# A nanobody against the TrkA C-terminal domain of Heyndrickxia sporothermodurans

A phenylalanine on a β-strand sits at the centre of this site, and all three CDRs of the starting nanobody reach it. The target is a TrkA C-terminal domain-containing protein from Heyndrickxia sporothermodurans, possibly just one domain of it. Every structure and outcome here comes from prediction, with no binding measured.

Target: MLKNKGDAFLEVELKKSSPFIAKTCAEIMNESDDYLLILLKRGEVLIRKDCMKEKLQAGDHLYLYGNKEAIQSAFQEDLRDEK

Starting nanobody: QVQLQESGGGLVQAGGSLRLSCAASERLPDNTVMGWFRQGPGKEREFAAAIFVSVGITYYADSVKGRFTISRDNDKNTVYLQMNSLKPDDTAVYYCAAFEIRGEKYFYEEEDYDYWGQGTQVTVSS

Here is the predicted structure of the unmutated complex.
């Protein structure tokens, strides 16, 4: 496997089934050192100020930066294809 | 279609400074990364700097850290590259580029960038 120093940007849309519903952005960030939440978007609204206290909802778009495998593992329910 | 236009290139002596501008033809989506790549004579195009436009988080190649600063003016749909302590090795065509974060993207990978300017020449004389 080629070594690569680059982290990735990933977009994740939270599902109703997400384990992160009603958790805050701070709670997500406290669970991993391998990625950052850069931007929370809810509909057309950017949640920039005080994002860390904002409670997550289904349909939120999370813009994450960090280790790809760590993000995919943490958000596997939200990234899972539904039948 | 979004168009990017670079400006501010030119001839400068080593040790000098130059500021490049990149204007977008329309407001870019909130999940946009804008960046600068450069291609020196006989070299491959390489990443220099990028910015997550809506929040201002920046990324730099090791070769330019501490000397170059990327910034933005969202009201003007413009990013800037302030280049200080210029060296002859900084001589290159500088390209502005942009992409939206969708799925998986890397700020240093030129193939992930969807929009490109035509480039502006920077020449650093000794």
């Amino acid at each position: 496997m080629l070594k690569n120093k680059g982290d990735a940007f990933l977009e994740v849309e939270l599902k109703k089934s997400s384990p992160f519903i009603a958790k805050t952005c701070a709670e997500i960030m406290n669970e991993s050192d391998d990625y950052l939440l850069i931007l929370l978007k809810r509909g057309e609204v950017l949640i920039r100020k005080d994002c860390m206290k904002e409670k997550l909802q289904a349909g939120d778009h999370l813009y994450l930066y960090g280790n790809k495998e760590a993000i995919q593992s943490a958000f596997q329910e939200d990234l899972r294809d539904e039948k | 279609q979004v168009q990017l236009q670079e400006s501010g290139g030119g001839l400068v002596q080593a040790g000098g400074s130059l500021r490049l501008s990149c204007a977008a033809s329309e407001r870019l989506p909130d999940n946009t990364v804008m960046g600068w790549f450069r291609q020196g004579p006989g070299k491959e195009r390489e990443f220099a700097a990028a910015i997550f436009v809506s929040v201002g988080i920046t990324y730099y190649a090791d070769s330019v850290k501490g000397r170059f600063t990327i910034s933005r003016d969202n009201d003007k749909n413009t990013v800037y590259l302030q280049m200080n302590s210029l060296k002859p090795d900084d001589t290159a065509v500088y390209y502005c580029a942009a992409f939206e974060i969708r799925g998986e993207k890397y700020f240093y990978e030129e193939e992930d960038y969807d929009y490109w300017g035509q480039g502006t020449q920077v020449t650093v004389s000794s």

Numbering runs sequentially along each chain, not by an antibody scheme. The binder's CDR3 pairs its backbone with target Phe9 and Glu11, while CDR1 and CDR2 cover neighbouring strands bearing Ile38, Leu39, Leu46, Tyr63 and Tyr65. Each round makes swaps in the working design, the best so far, and is judged against it.

## The face around Phe9

Round 1 combines V33I and S54T and is predicted to weaken binding. Binder Val33 in CDR1 rests on target Phe9, while Ser54 in CDR2 only grazes target Leu39 and Arg48. Each swap adds just a methyl group, yet the variant has no reliable placement, and the old contacts do not say why.

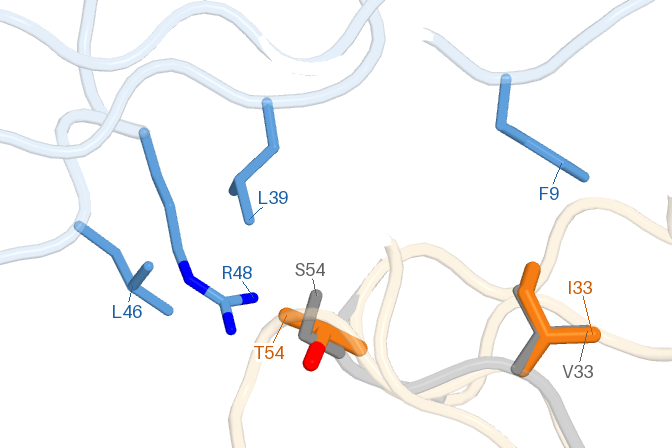
V33I and S54T near target Phe9, Leu39, Leu46 and Arg48, with old side chains in gray, new ones in orange and target residues in blue. Here and below, any dashes link polar atoms that lie close in one sampled model; the text goes by what most predictions agree on, which may be fewer bonds.

In round 2, Y59P with F107Y ranks about the same. Both original rings, in CDR2 and CDR3, lie against target Phe9 and Tyr65. Pro59 keeps only a faint touch on Tyr65, whereas Tyr107 holds both partners and adds Asp7. Contacts come and go elsewhere, so gains may offset losses. Neither swap is kept.

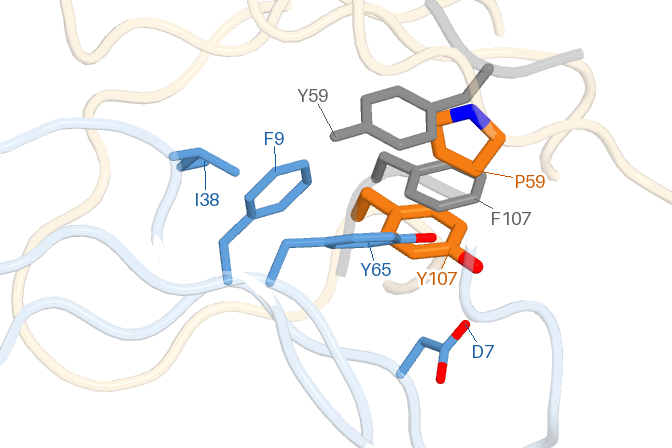
Y59P and F107Y beside target Asp7, Phe9, Ile38 and Tyr65.

## CDR3 along the target strand

E104L, in round 3, leaves predicted affinity essentially unchanged and is not adopted. Binder Glu104 lies against target Leu10 and forms a salt bridge with Lys68, on a helix. Leucine gives up the charge pair but packs against both residues, so the salt bridge seems dispensable.

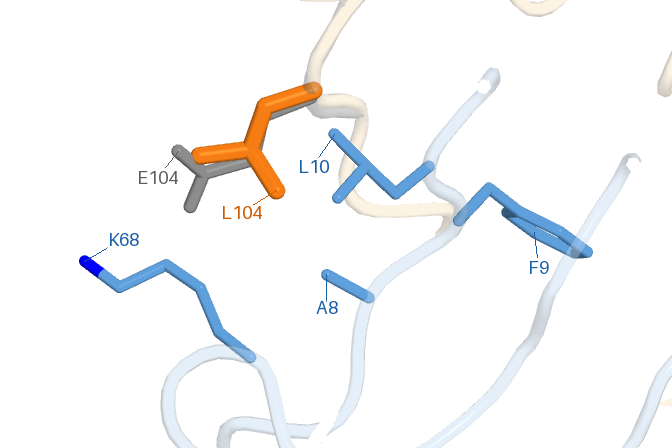
E104L with target Ala8, Phe9, Leu10 and Lys68.

Round 4 pairs V33I with F107H and is predicted to destabilize the complex. Both original side chains contact target Phe9, and Phe107 also meets Tyr65. Histidine is smaller and more polar, but with no dependable model of the variant, neither swap can be singled out.

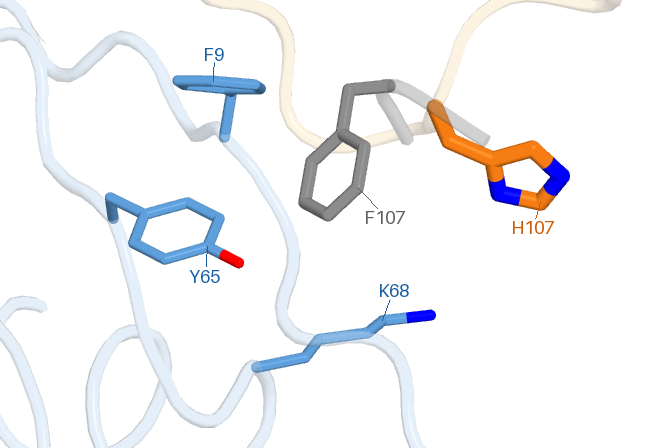
F107H laid onto the earlier design's pose, near target Phe9, Tyr65 and Lys68.

With Y108F in round 5, the ranking holds about level. Binder Tyr108 hydrogen-bonds to the backbone of target Gly6, in a loop, while phenylalanine lacks the hydroxyl and leans on Lys5 instead. The trade looks even, and tyrosine stays.

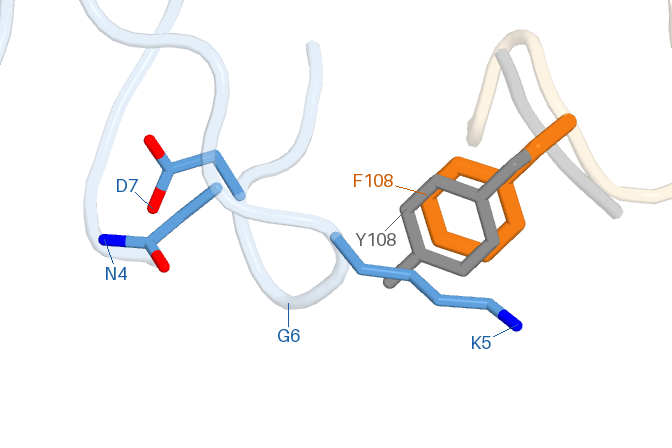
Y108F beside target Asn4, Lys5, Gly6 and Asp7.

## The strand surface and its rim

Round 6 brings D30W, F52L and E104F, and predicted affinity decreases. Binder Asp30 sits against target Leu46, Phe52 spans Phe9, Ile38 and Leu39, and Glu104 meets Leu10 and Lys68. No convincing complex emerges. Shrinking the central ring or enlarging either outer residue could be responsible.

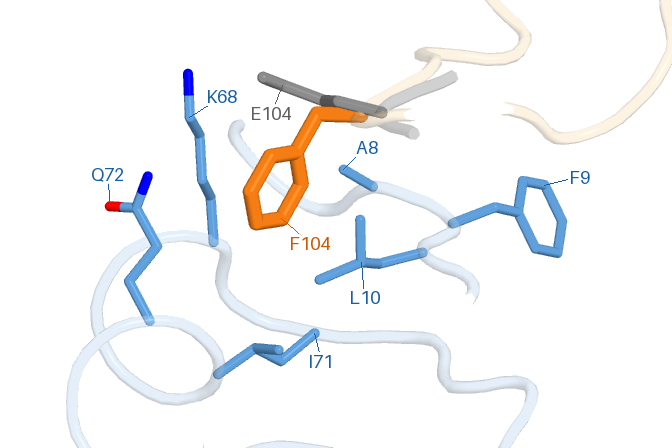
E104F among target Ala8, Phe9, Leu10, Lys68, Ile71 and Gln72.

D30F alone, in round 7, ranks worse, and its placement is uncertain. A ring might seem a natural partner for target Leu46, but Lys41 and Arg48 are also nearby. This positively charged rim may suit the binder's small, acidic Asp30 better, or CDR1 may need it for its shape.

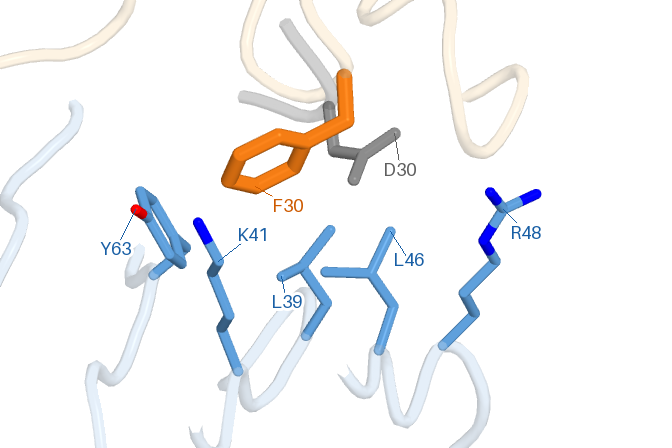
D30F near target Leu39, Lys41, Leu46, Arg48 and Tyr63.

Round 8, K105S with F107Y, is expected to reduce affinity. Binder Lys105 pairs with target Phe9 through the backbone, which serine could do in principle, yet the variant has no trustworthy binding mode. Tyr107 is tolerated in round 2, so suspicion falls on Ser105, though it is never tried alone.

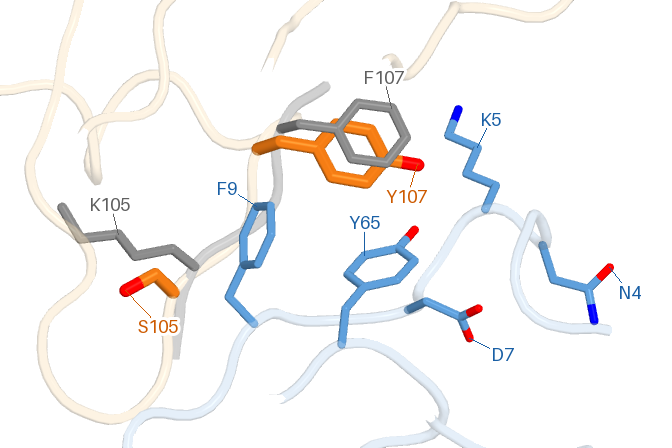
K105S and F107Y with target Asn4, Lys5, Asp7, Phe9 and Tyr65.

N31D and S54H, in round 9, are predicted to weaken binding. The first puts a charge where binder Asn31 meets target Tyr63, and the second puts a ring where Ser54 skims Leu39 and Arg48. Either could be unwelcome, but the model is too uncertain to tell.

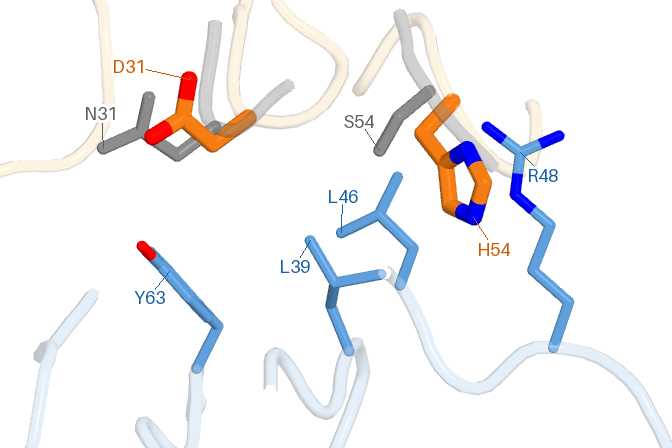
N31D and S54H near target Leu39, Leu46, Arg48 and Tyr63.

## The CDR loops over the central strand

Round 10 makes G103M, Y106W and Y108N, and the variant ranks worse. In the binder's CDR3, Gly103 pairs with the backbone of target Glu11, Tyr106 covers Asp7 and Ala8, and Tyr108 bonds to Gly6. The variant docks unreliably, perhaps because glycine permits a backbone shape the pairing needs, though the other swaps may contribute.

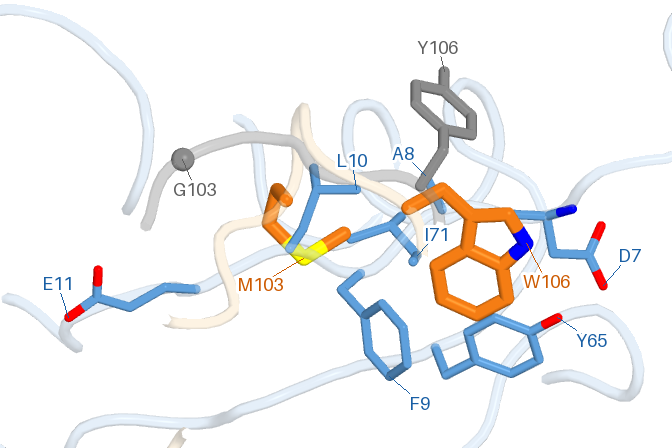
G103M and Y106W laid onto the earlier design's pose, along target Asp7 to Glu11, with Tyr65 and Ile71.

In round 11, V33I, S54T and E104L together leave predicted affinity about where it is. Ile33 keeps the contact with target Phe9, Thr54 settles against Arg48, and Leu104 lies on Leu10 and Lys68. Nothing is carried forward, but only E104L separates this variant from round 1, so leucine appears to make the other swaps tolerable.

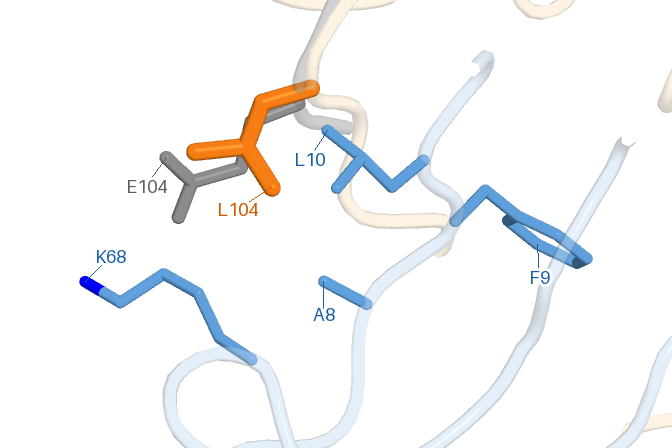
E104L against target Ala8, Phe9, Leu10 and Lys68.

I101T, in round 12, is predicted to destabilize the complex. Binder Ile101 in CDR3 packs against target Phe9 and Tyr63, and with threonine no clear docking is found. A shorter, polar side chain probably serves these aromatic rings poorly.

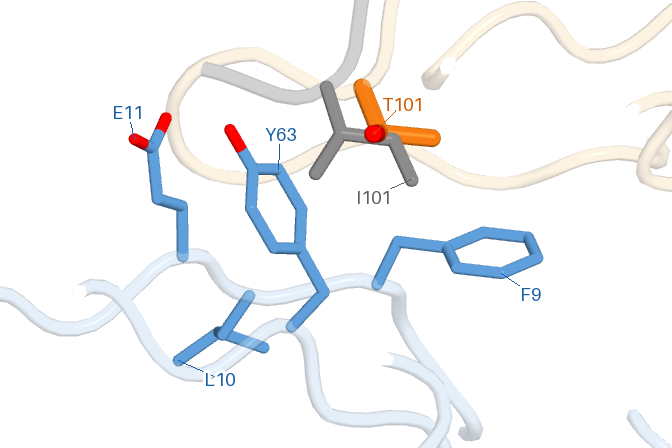
I101T near target Phe9, Leu10, Glu11 and Tyr63.

Round 13 joins E104L with F107H and is predicted to strengthen binding. Leu104 stays on target Leu10 and Lys68 without the salt bridge, His107 keeps Phe9 and Tyr65, and binder Tyr106 loses Asp7. Since E104L alone is neutral, histidine seems to supply the gain in this setting, though the contacts do not explain how. Both swaps enter the working design.

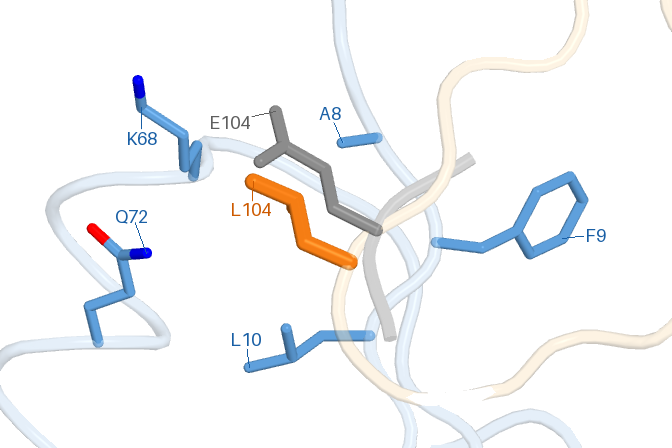
E104L with target Ala8, Phe9, Leu10, Lys68 and Gln72.

With N31L, G103Y and Y106Q in round 14, predicted affinity decreases sharply. The original residues meet target Tyr63, Glu11 and Ala8, respectively, and the variant has no credible placement. As in round 10, binder Gly103 and Tyr106 are replaced together, so their roles cannot be separated.

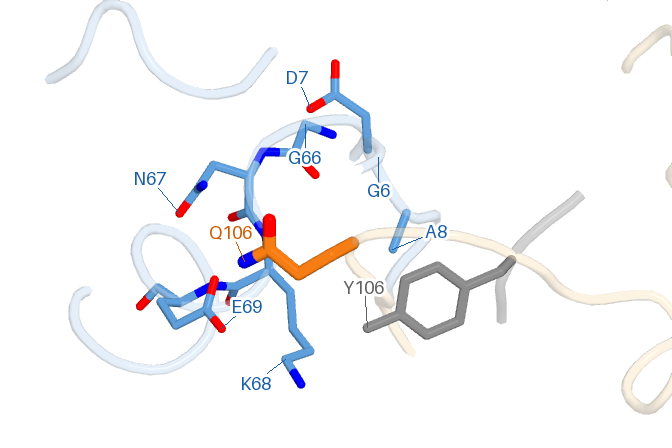
Y106Q laid onto the earlier design's pose, near target Gly6 to Ala8 and Gly66 to Glu69.

V33I by itself, in round 15, is expected to enhance affinity and joins the working design. Isoleucine packs on target Phe9 as valine does, while binder Phe99 slips back from that ring. The extra methyl may improve the fit, but context matters: the same Ile33 and His107 rank worse in round 4, where position 104 is still glutamate.

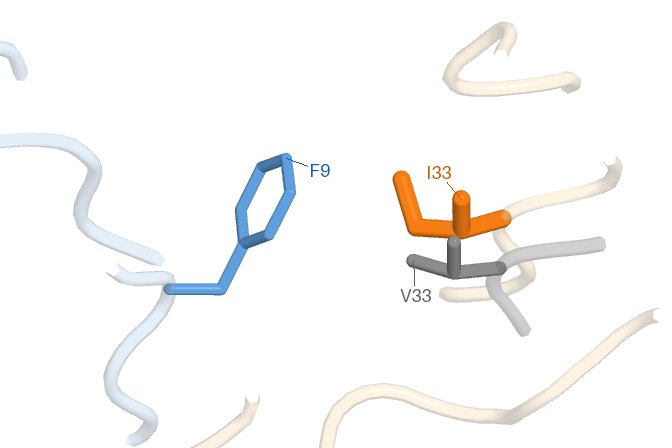
V33I against target Phe9.

## CDR2 near Arg48

Round 16, S54T with E111S, ranks worse. Binder Ser54 just brushes target Leu39, and Thr54 gains a backbone hydrogen bond to Arg48, while Tyr106 loses a contact with target Lys5. CDR3 position 111 has no lasting target contact before or after, so any effect there is probably indirect. The cause remains unclear.

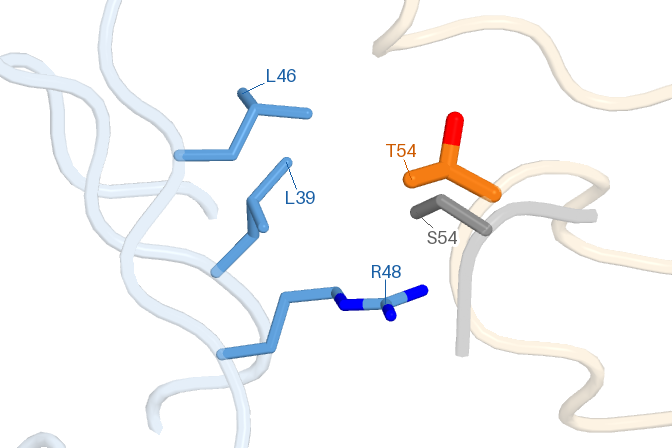
S54T near target Leu39, Leu46 and Arg48.

In round 17, S54T, I57N and F99V are predicted to stabilize the complex, and all three are kept. Thr54 lightly touches target Leu39, Leu46 and Arg48, Asn57 loosens the hold on Ile38, and Val99 gives up a marginal contact with Phe9. Meanwhile, binder Asn31 gains a hydrogen bond to target Tyr63, and Phe52 now reaches that ring too. The loops may settle better as a whole, but no single swap can take the credit.

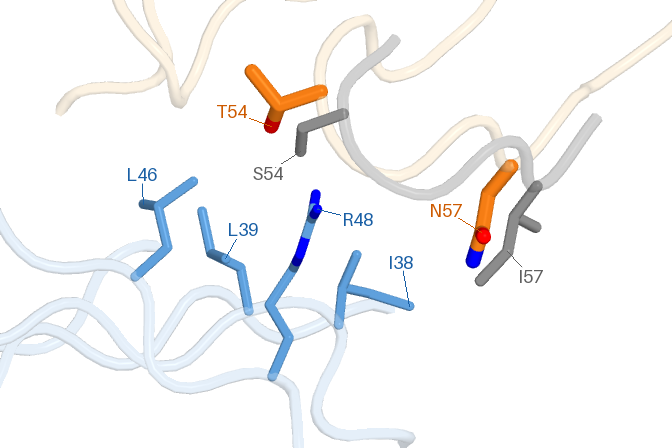
S54T and I57N beside target Ile38, Leu39, Leu46 and Arg48.

## What this target wants

The best design is that of round 17, carrying V33I, S54T, I57N, F99V, E104L and F107H. It ranks far better than the start, and its predicted interface is moderately confident.

Final nanobody: QVQLQESGGGLVQAGGSLRLSCAASERLPDNTIMGWFRQGPGKEREFAAAIFVTVGNTYYADSVKGRFTISRDNDKNTVYLQMNSLKPDDTAVYYCAAVEIRGLKYHYEEEDYDYWGQGTQVTVSS

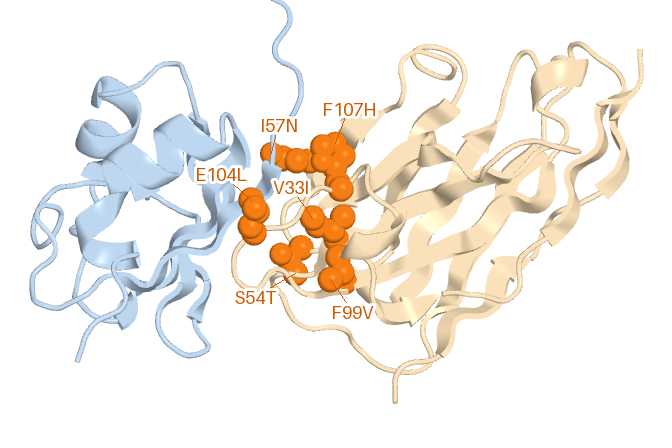
The final complex, with the target in pale blue, the binder in pale orange and side chains that differ from the start as orange spheres.

The predictions favor surrounding target Phe9 with aliphatic and aromatic side chains: binder Ile33, Phe52, Tyr59, Ile101 and His107. Phe52 and Val55 cover target Ile38 and Leu39, and Asn31 offers Tyr63 a neutral hydrogen-bonding partner. They also favor keeping the CDR3 backbone pairing through Gly103 and Lys105, with rings at 106 and 108, although the evidence for these comes mostly from combined swaps.

Against target Leu10 and Lys68, leucine at binder position 104 is neutral alone but appears to let Ile33 and His107 pay off, so such swaps are best judged together. The clearest things to avoid are a bulky ring at binder position 30 and a small polar residue at 101, with bulk at 103 also suspect.